User: What chemical problem does this site on the DUF1905 domain-containing protein from Actinomycetes pose for a nanobody?

Target: MAEFEVDAPLWLTDNGSWVFLSLPFDLADEIDDLTRGRQGGFGSVRVEVTLGPSTWRTSLFPAKAQETYVLPVKKAVRTAAGVAPGDVVHVRLRLVDA

Starting nanobody: EVQLVESGGGLVQAGGSLGLSCSASGLIFSDYMMGWYRQAPGKQREFVARIDVRGDTFYADTVKGRFTISRDNAKNTVYLQMNSLKPEDTAVYYCSSLDPEQDQYWGQGTLVTVSS

Backbone model:
Amino acid sequence: MAEFEVDAPLWLTDNGSWVFLSLPFDLADEIDDLTRGRQGGFGSVRVEVTLGPSTWRTSLFPAKAQETYVLPVKKAVRTAAGVAPGDVVHVRLRLVDA
Amino acid sequence: EVQLVESGGGLVQAGGSLGLSCSASGLIFSDYMMGWYRQAPGKQREFVARIDVRGDTFYADTVKGRFTISRDNAKNTVYLQMNSLKPEDTAVYYCSSLDPEQDQYWGQGTLVTVSS
């Protein structure tokens, strides 16, 4: 069971509809290594995420412009943690069901 | 309410091409990540292709180079162009959408049969 910790800023998409966190390149490379052989079947990497008081499951999505994985952070999680786009947040990620 | 309606499925010869469409209603289409999945009889539903809100595309390895996903936000439509079809591509193809709150919606599917 692989678990990681990330500090990164939340950012808002240009159309204002999504809030993401971009993974550091080193972590994205490690996740690619751990999920090799399964990438062709999934299109994304399933994770369990902890941010402040919230723990939930979601997917890491590859993003060409960011050259890494992006993690969507839904409104309920942001509200519970009192965070907004532009804030640096701390998250724990655990890879689930490879 | 969100509704996704697939069209374009049918019978096609191996090596042929087929284009699928998915019309969406009840949503602000440009806010949604859109994708295609498929399910062959007796198998689990599998990812085929995704196009995000910024236009970035991602494909399953089994279809990469043969299938192309695209979107037309003005028509609330996502497309899947399938070329060089193989019998292994036979499945019900489902359109899917994911909103920013991570609620996922599905169409009822369209059958694609590829004969050898």
């Amino acid at each position: 069971m692989a678990e990681f910790e990330v500090d990164a800023p939340l950012w808002l998409t240009d159309n204002g509809s999504w809030v993401f966190l971009s993974l550091p390149f080193d972590l994205a490379d490690e996740i690619d290594d751990l999920t090799r052989g399964r990438q062709g079947g999934f299109g994304s990497v399933r994770v369990e995420v902890t941010l402040g008081p919230s723990t939930w499951r979601t997917s890491l999505f590859p993003a060409k412009a960011q050259e890494t994985y992006v993690l969507p952070v839904k409104k309920a999680v942001r509200t519970a943690a009192g965070v907004a786009p532009g804030d640096v947040v701390h998250v724990r990620l655990r890879l689930v069901d490879a | 309410e969100v509704q996704l309606v697939e069209s374009g499925g049918g019978l096609v010869q191996a090596g042929g091409s087929l284009g699928l469409s998915c019309s969406a209603s009840g949503l602000i289409f440009s806010d949604y990540m859109m994708g295609w999945y498929r399910q062959a009889p007796g198998k689990q539903r599998e990812f085929v292709a995704r196009i995000d809100v910024r236009g970035d595309t991602f494909y399953a390895d089994t279809v990469k180079g043969r299938f192309t996903i695209s979107r037309d936000n003005a028509k609330n439509t996502v497309y899947l162009q399938m070329n060089s079809l193989k019998p292994e591509d036979t499945a019900v193809y489902y359109c899917s959408s994911l909103d920013p709150e991570q609620d996922q919606y599905w169409g009822q599917g369209t059958l694609v049969t590829v004969s050898s």

Expert: The nanobody must cover exposed aromatic rings, target Trp18 and Phe61, while satisfying the polar loops and lysine-bearing helices around them. All structures and binding changes here are predictions, not measurements. Numbering is sequential along each chain, rather than by an antibody scheme.

User: In the nanobody, what about lysine in place of Arg54, phenylalanine in place of Leu98 and serine in place of Glu101?

Expert: Predicted binding falls sharply. In the parent sequence, the best design so far, Arg54 hydrogen-bonds to target Gln66, Leu98 rests on both rings, and Glu101 bonds to target Lys75's backbone. The variant has no reliable pose, leaving the cause open.

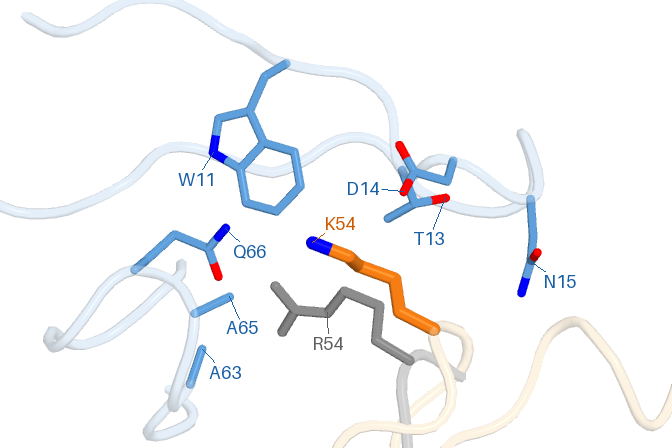
Lysine in place of Arg54 near target Gln66, with the old side chain gray, the new orange and target residues blue. The close-ups each come from a single predicted structure, whose polar contacts are dashed; the text goes by what most predictions agree on, which may be fewer bonds.

User: Aspartate in place of Ser30 and glycine in place of Pro100?

Expert: These are expected to hurt. Ser30's backbone bonds to target Asn15, and Pro100 lies against target Ser17 and Trp18. No dependable pose emerges, but glycine may loosen CDR3.

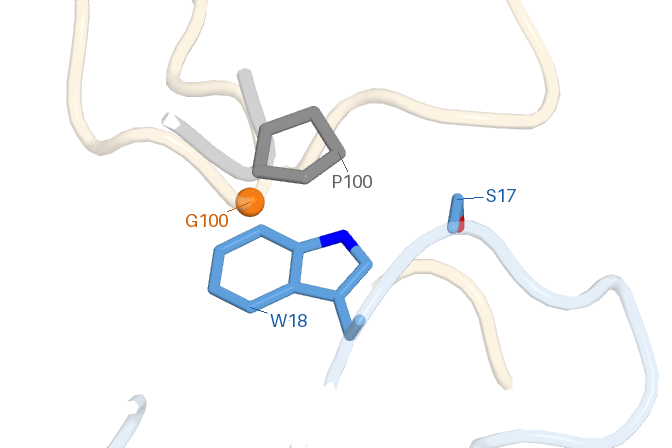
Glycine in place of Pro100, beside target Ser17 and Trp18.

User: Lysine in place of Phe58 and aspartate in place of Gln102?

Expert: The variant underperforms badly in silico. Phe58 covers target Pro62, while Gln102 bonds to target Thr58 and Pro72's backbone. Charges near these prolines may be costly, though the new pose is uncertain.

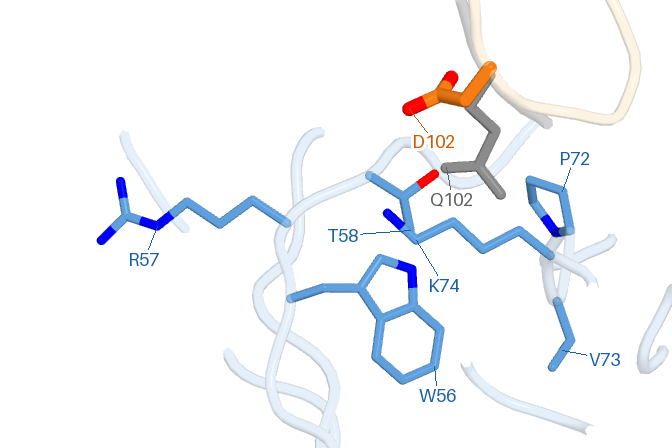
Aspartate in place of Gln102, near target Thr58 and Pro72.

User: Aspartate in place of Arg54 and serine in place of Phe58?

Expert: Predicted binding is about unchanged, so the parent sequence stays. The nanobody docks differently: position 54 leaves target Gln66 for Lys74 and Lys75's backbone, and position 58 leaves target Pro62 to graze Ser17.

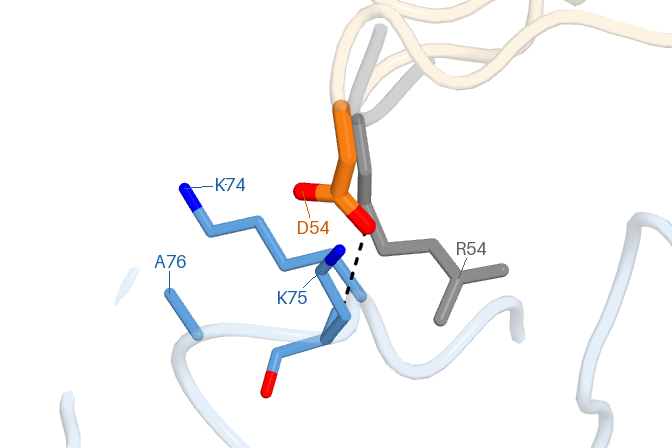
Aspartate in place of Arg54, with target Lys74 and Lys75.

User: Threonine in place of Asp31, glutamate in place of Arg54 and tryptophan in place of Glu101?

Expert: The trio is predicted to impair binding. The original residues contact target Ser17 and Trp18, Gln66, and Lys75, respectively; their replacements cannot be placed reliably.

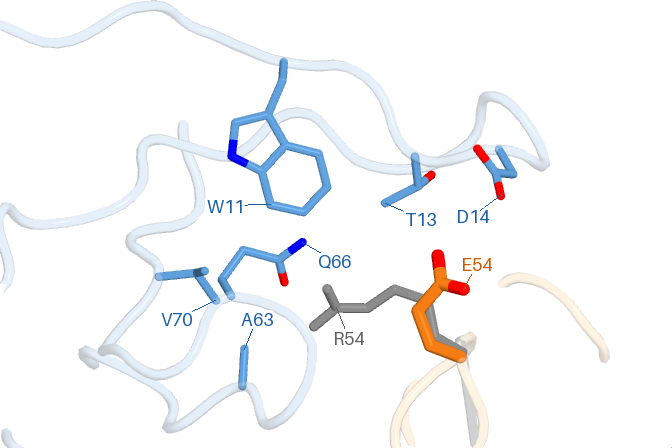
Glutamate in place of Arg54, near target Asp14 and Gln66.

User: Glutamate in place of Asp56 and methionine in place of Gln102?

Expert: This pair is predicted to improve binding and enters the parent sequence. The longer Glu56 keeps the bond to target Lys64's backbone, adds one to Ala65's, and touches Ala63. Met102 trades glutamine's hydrogen bonds for nonpolar contact with target Trp18 and Phe61, still touching Pro72. Either could supply the gain.

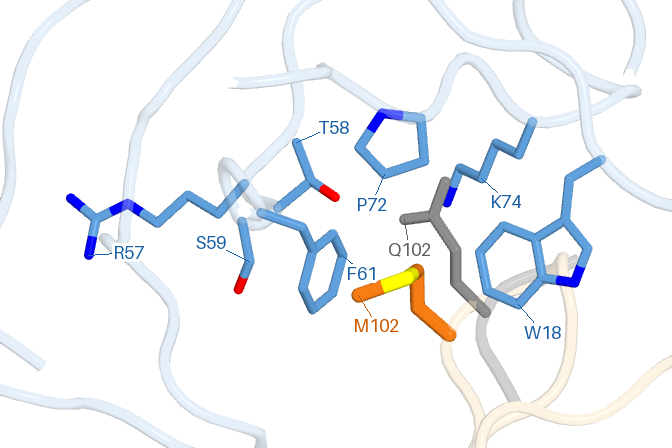
Methionine in place of Gln102, among target Trp18, Phe61 and Pro72.

User: Tyrosine in place of Asp31, asparagine in place of Tyr32 and serine in place of Gly35?

Expert: They are predicted to boost binding greatly, and all are carried forward. Tyr31 keeps the backbone bond to target Trp18, and its broad ring plausibly explains its reach to target Asn15 as well as Ser17. Positions 32 and 35 make no lasting target contact before or after, but could shape the loop. Met102 loses touch with target Phe61.

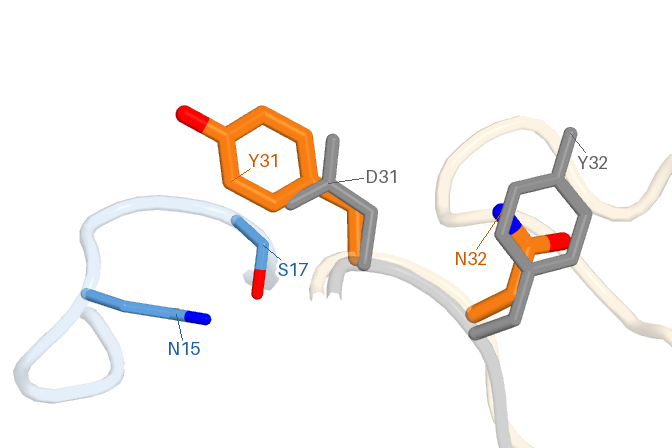
Tyrosine in place of Asp31 and asparagine in place of Tyr32, near target Asn15 and Ser17.

User: Methionine in place of Val53 and tyrosine in place of Glu101?

Expert: By the model, this variant is much less likely to bind. Val53 sits against target Trp18, and Glu101 bonds to target Lys75's backbone. Larger side chains might crowd these spots, but no trustworthy pose confirms that.

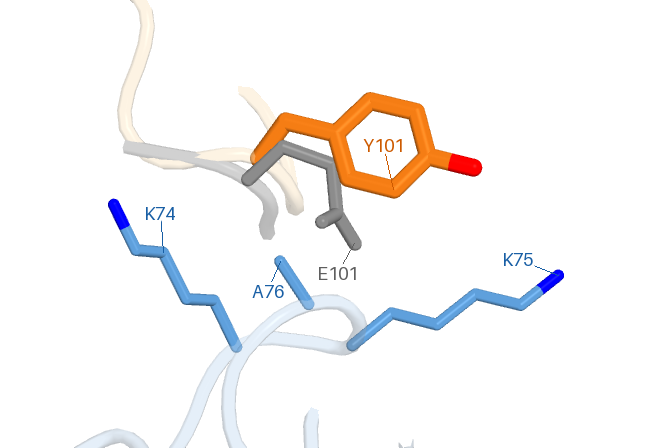
Tyrosine in place of Glu101, near target Lys74 and Lys75.

User: Serine in place of both Tyr31 and Arg50?

Expert: Expect these to hurt predicted binding considerably. Ser31 hydrogen-bonds to target Ser17 but misses Asn15. Ser50 bonds to target Phe42's backbone, giving up arginine's hold on target Gly43 and Phe61, and Arg54 releases target Gln66. The new bonds apparently cannot replace the longer side chains' reach.

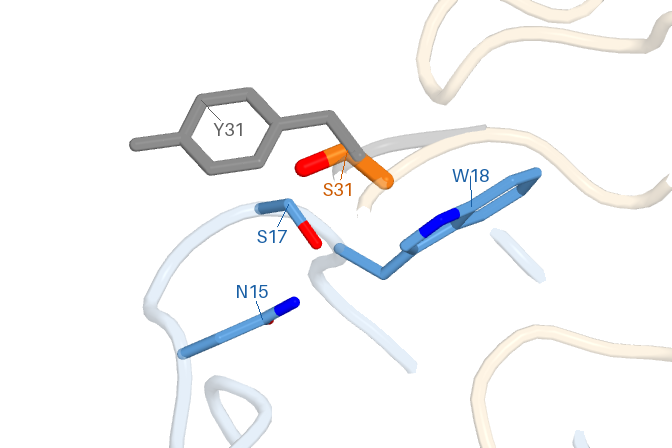
Serine in place of Tyr31, with target Asn15, Ser17 and Trp18.

User: Asparagine in place of Tyr31 and leucine in place of Phe58?

Expert: The pair is predicted to diminish binding markedly. Leu58 still touches target Pro62, but Asn31 falls short of target Asn15, and Arg54 loses target Gln66. Removing two rings may leave less surface buried.

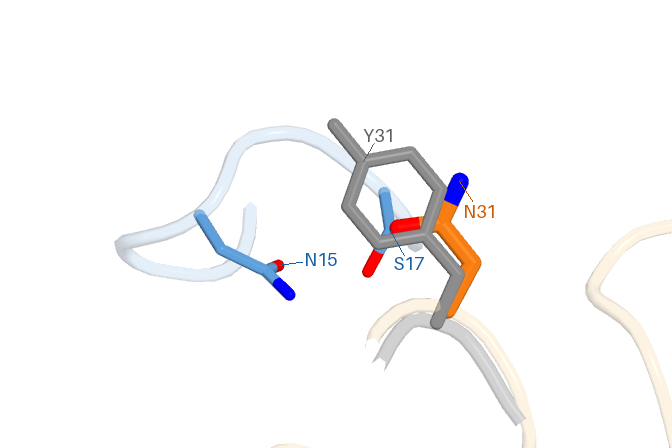
Asparagine in place of Tyr31, beside target Asn15 and Ser17.

User: Serine in place of Thr57, glutamate in place of Asp99 and phenylalanine in place of Pro100?

Expert: In silico, the variant underperforms by far. Thr57's backbone bonds to target Lys64, Asp99 brushes target Trp18, and Pro100 fits against it. Phenylalanine may be too bulky there, though the pose is unresolved.

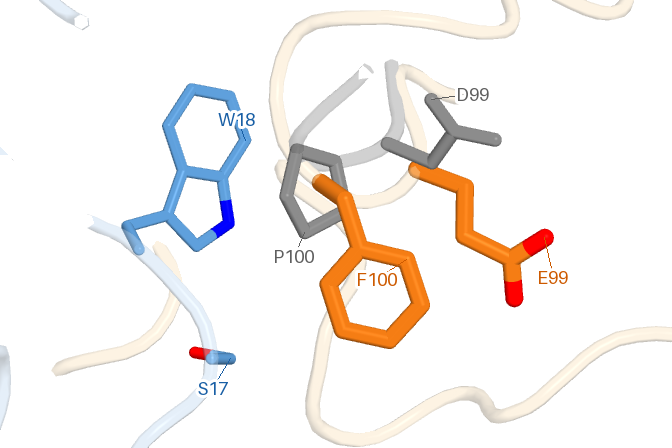
Phenylalanine in place of Pro100 and glutamate in place of Asp99, near target Ser17 and Trp18.

User: Tryptophan in place of Tyr31 and valine in place of Arg50?

Expert: Binding is predicted to be severely impaired, with no convincing pose. Valine's side chain cannot make arginine's bond to target Gly43, so tryptophan's fit at target Asn15 and Ser17 cannot be judged separately.

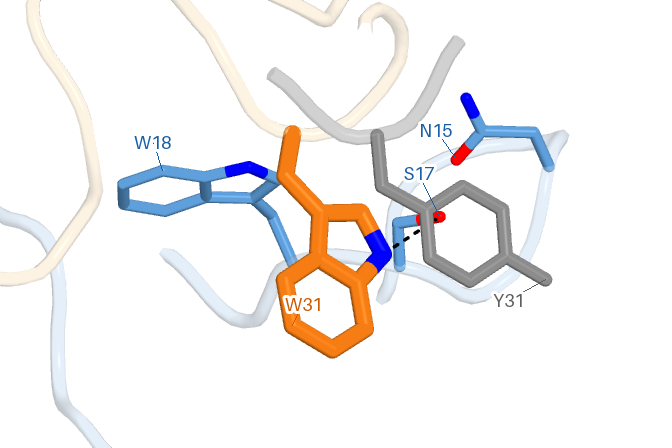
Tryptophan in place of Tyr31, near target Asn15 and Ser17.

User: Threonine in place of Tyr31, tyrosine in place of Phe58 and methionine in place of Pro100?

Expert: Together they are expected to hurt greatly. Tyr58 adds target Gly43 to its Pro62 contact, and Met100 keeps proline's partners. However, Thr31 misses target Asn15, again suggesting that tyrosine's reach matters, and Glu101 loses its bond to target Lys75.

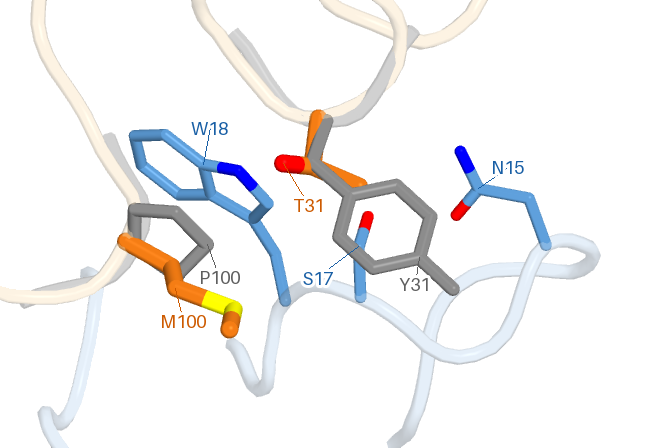
Threonine in place of Tyr31 and methionine in place of Pro100, with target Asn15, Ser17 and Trp18.

User: Aspartate in place of both Met33 and Glu56, and glutamine in place of Glu101?

Expert: The model makes binding far less likely and offers no firm pose. Glu56 and Glu101 bond to the target's helix backbones, while Met33 covers target Trp18 and Phe61, where burying a carboxylate is probably costly.

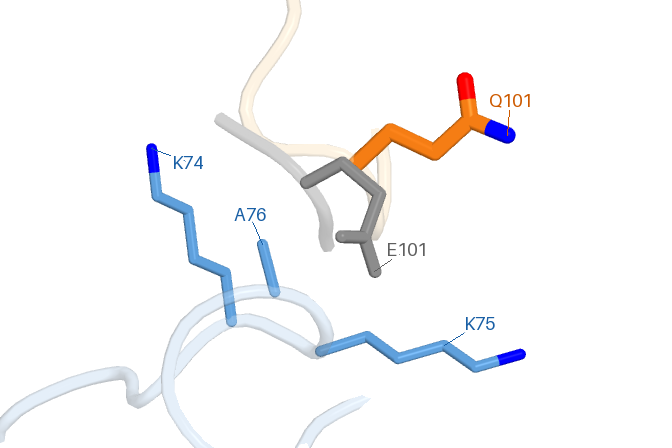
Glutamine in place of Glu101, near target Lys74 and Lys75.

User: Asparagine in place of Val53 and isoleucine in place of Pro100?

Expert: This variant underperforms heavily in silico. Both original residues lean on target Trp18. The new pose is unclear, but added polarity or altered loop shape could spoil that fit.

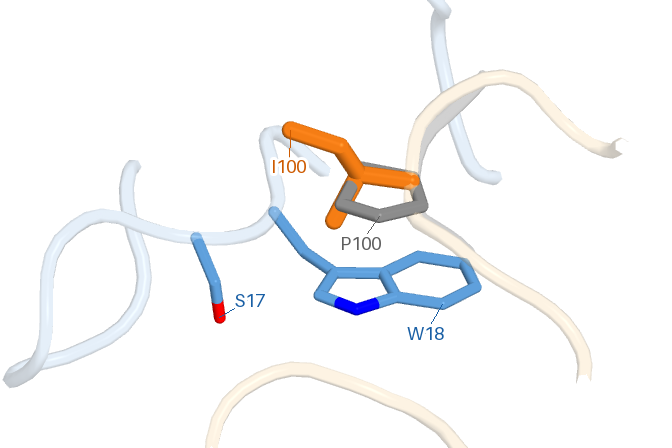
Isoleucine in place of Pro100, beside target Ser17 and Trp18.

User: Histidine in place of Arg50, isoleucine in place of Leu98 and aspartate in place of Glu101?

Expert: These are expected to make little difference and are not kept. His50 trades target Gly43 and Phe61 for Phe42, Ile98 only skims target Trp18, and Asp101 loses the target Lys75 bond. Arg54 releases target Gln66, while Met102 regains target Phe61. The contacts do not explain this tolerance.

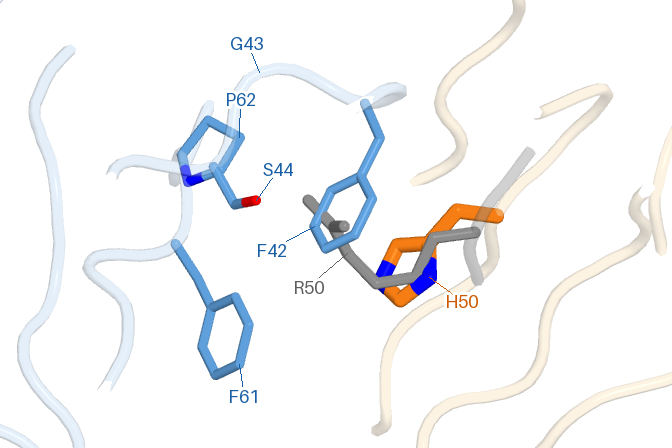
Histidine in place of Arg50, among target Phe42, Gly43 and Phe61.

User: Aspartate in place of both Arg54 and Glu101, and serine in place of Pro100?

Expert: The combination is predicted to diminish binding. Asp54 loses target Gln66 and approaches target Asp14, which probably repels it in this pose. Ser100 bonds to target Ser17's backbone and still touches Trp18, but Asp101 merely grazes target Lys74 and Lys75.

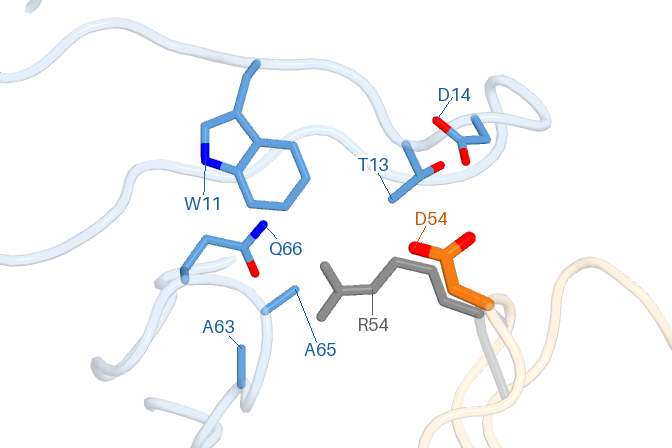
Aspartate in place of Arg54, near target Asp14 and Gln66.

User: Which design comes out best overall?

Expert: The one carrying Tyr31, Asn32, Ser35, Glu56 and Met102. It greatly outperforms the start in silico, with a moderately confident interface.

Its sequence: EVQLVESGGGLVQAGGSLGLSCSASGLIFSYNMMSWYRQAPGKQREFVARIDVRGETFYADTVKGRFTISRDNAKNTVYLQMNSLKPEDTAVYYCSSLDPEMDQYWGQGTLVTVSS

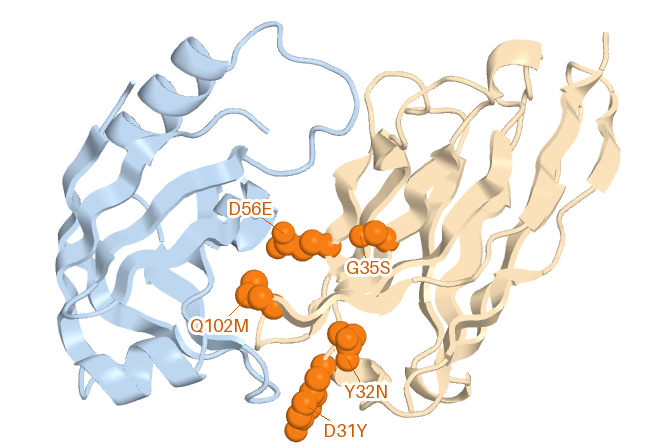
The final complex, target pale blue and nanobody pale orange, with substituted side chains as orange spheres.

User: What does this target want from a binder?

Expert: The predictions favor nonpolar cover for target Trp18 and its surroundings, from binder Met33, Val53, Leu98, Pro100 and Met102, with Phe47 on the target's Gly41–Gly43 loop and Phe58 on target Pro62. At the rim, they favor binder Tyr31 spanning target Asn15 and Ser17, and long polar side chains that reach target backbone: Arg50, Glu56 and Glu101, although histidine at 50 and aspartate at 101 are tolerated in one combination.

They disfavor smaller residues at binder position 31, replacing Pro100, charge against the aromatic patch, and an acid at position 54 facing target Asp14. Because substitutions always come in groups, each preference remains an inference.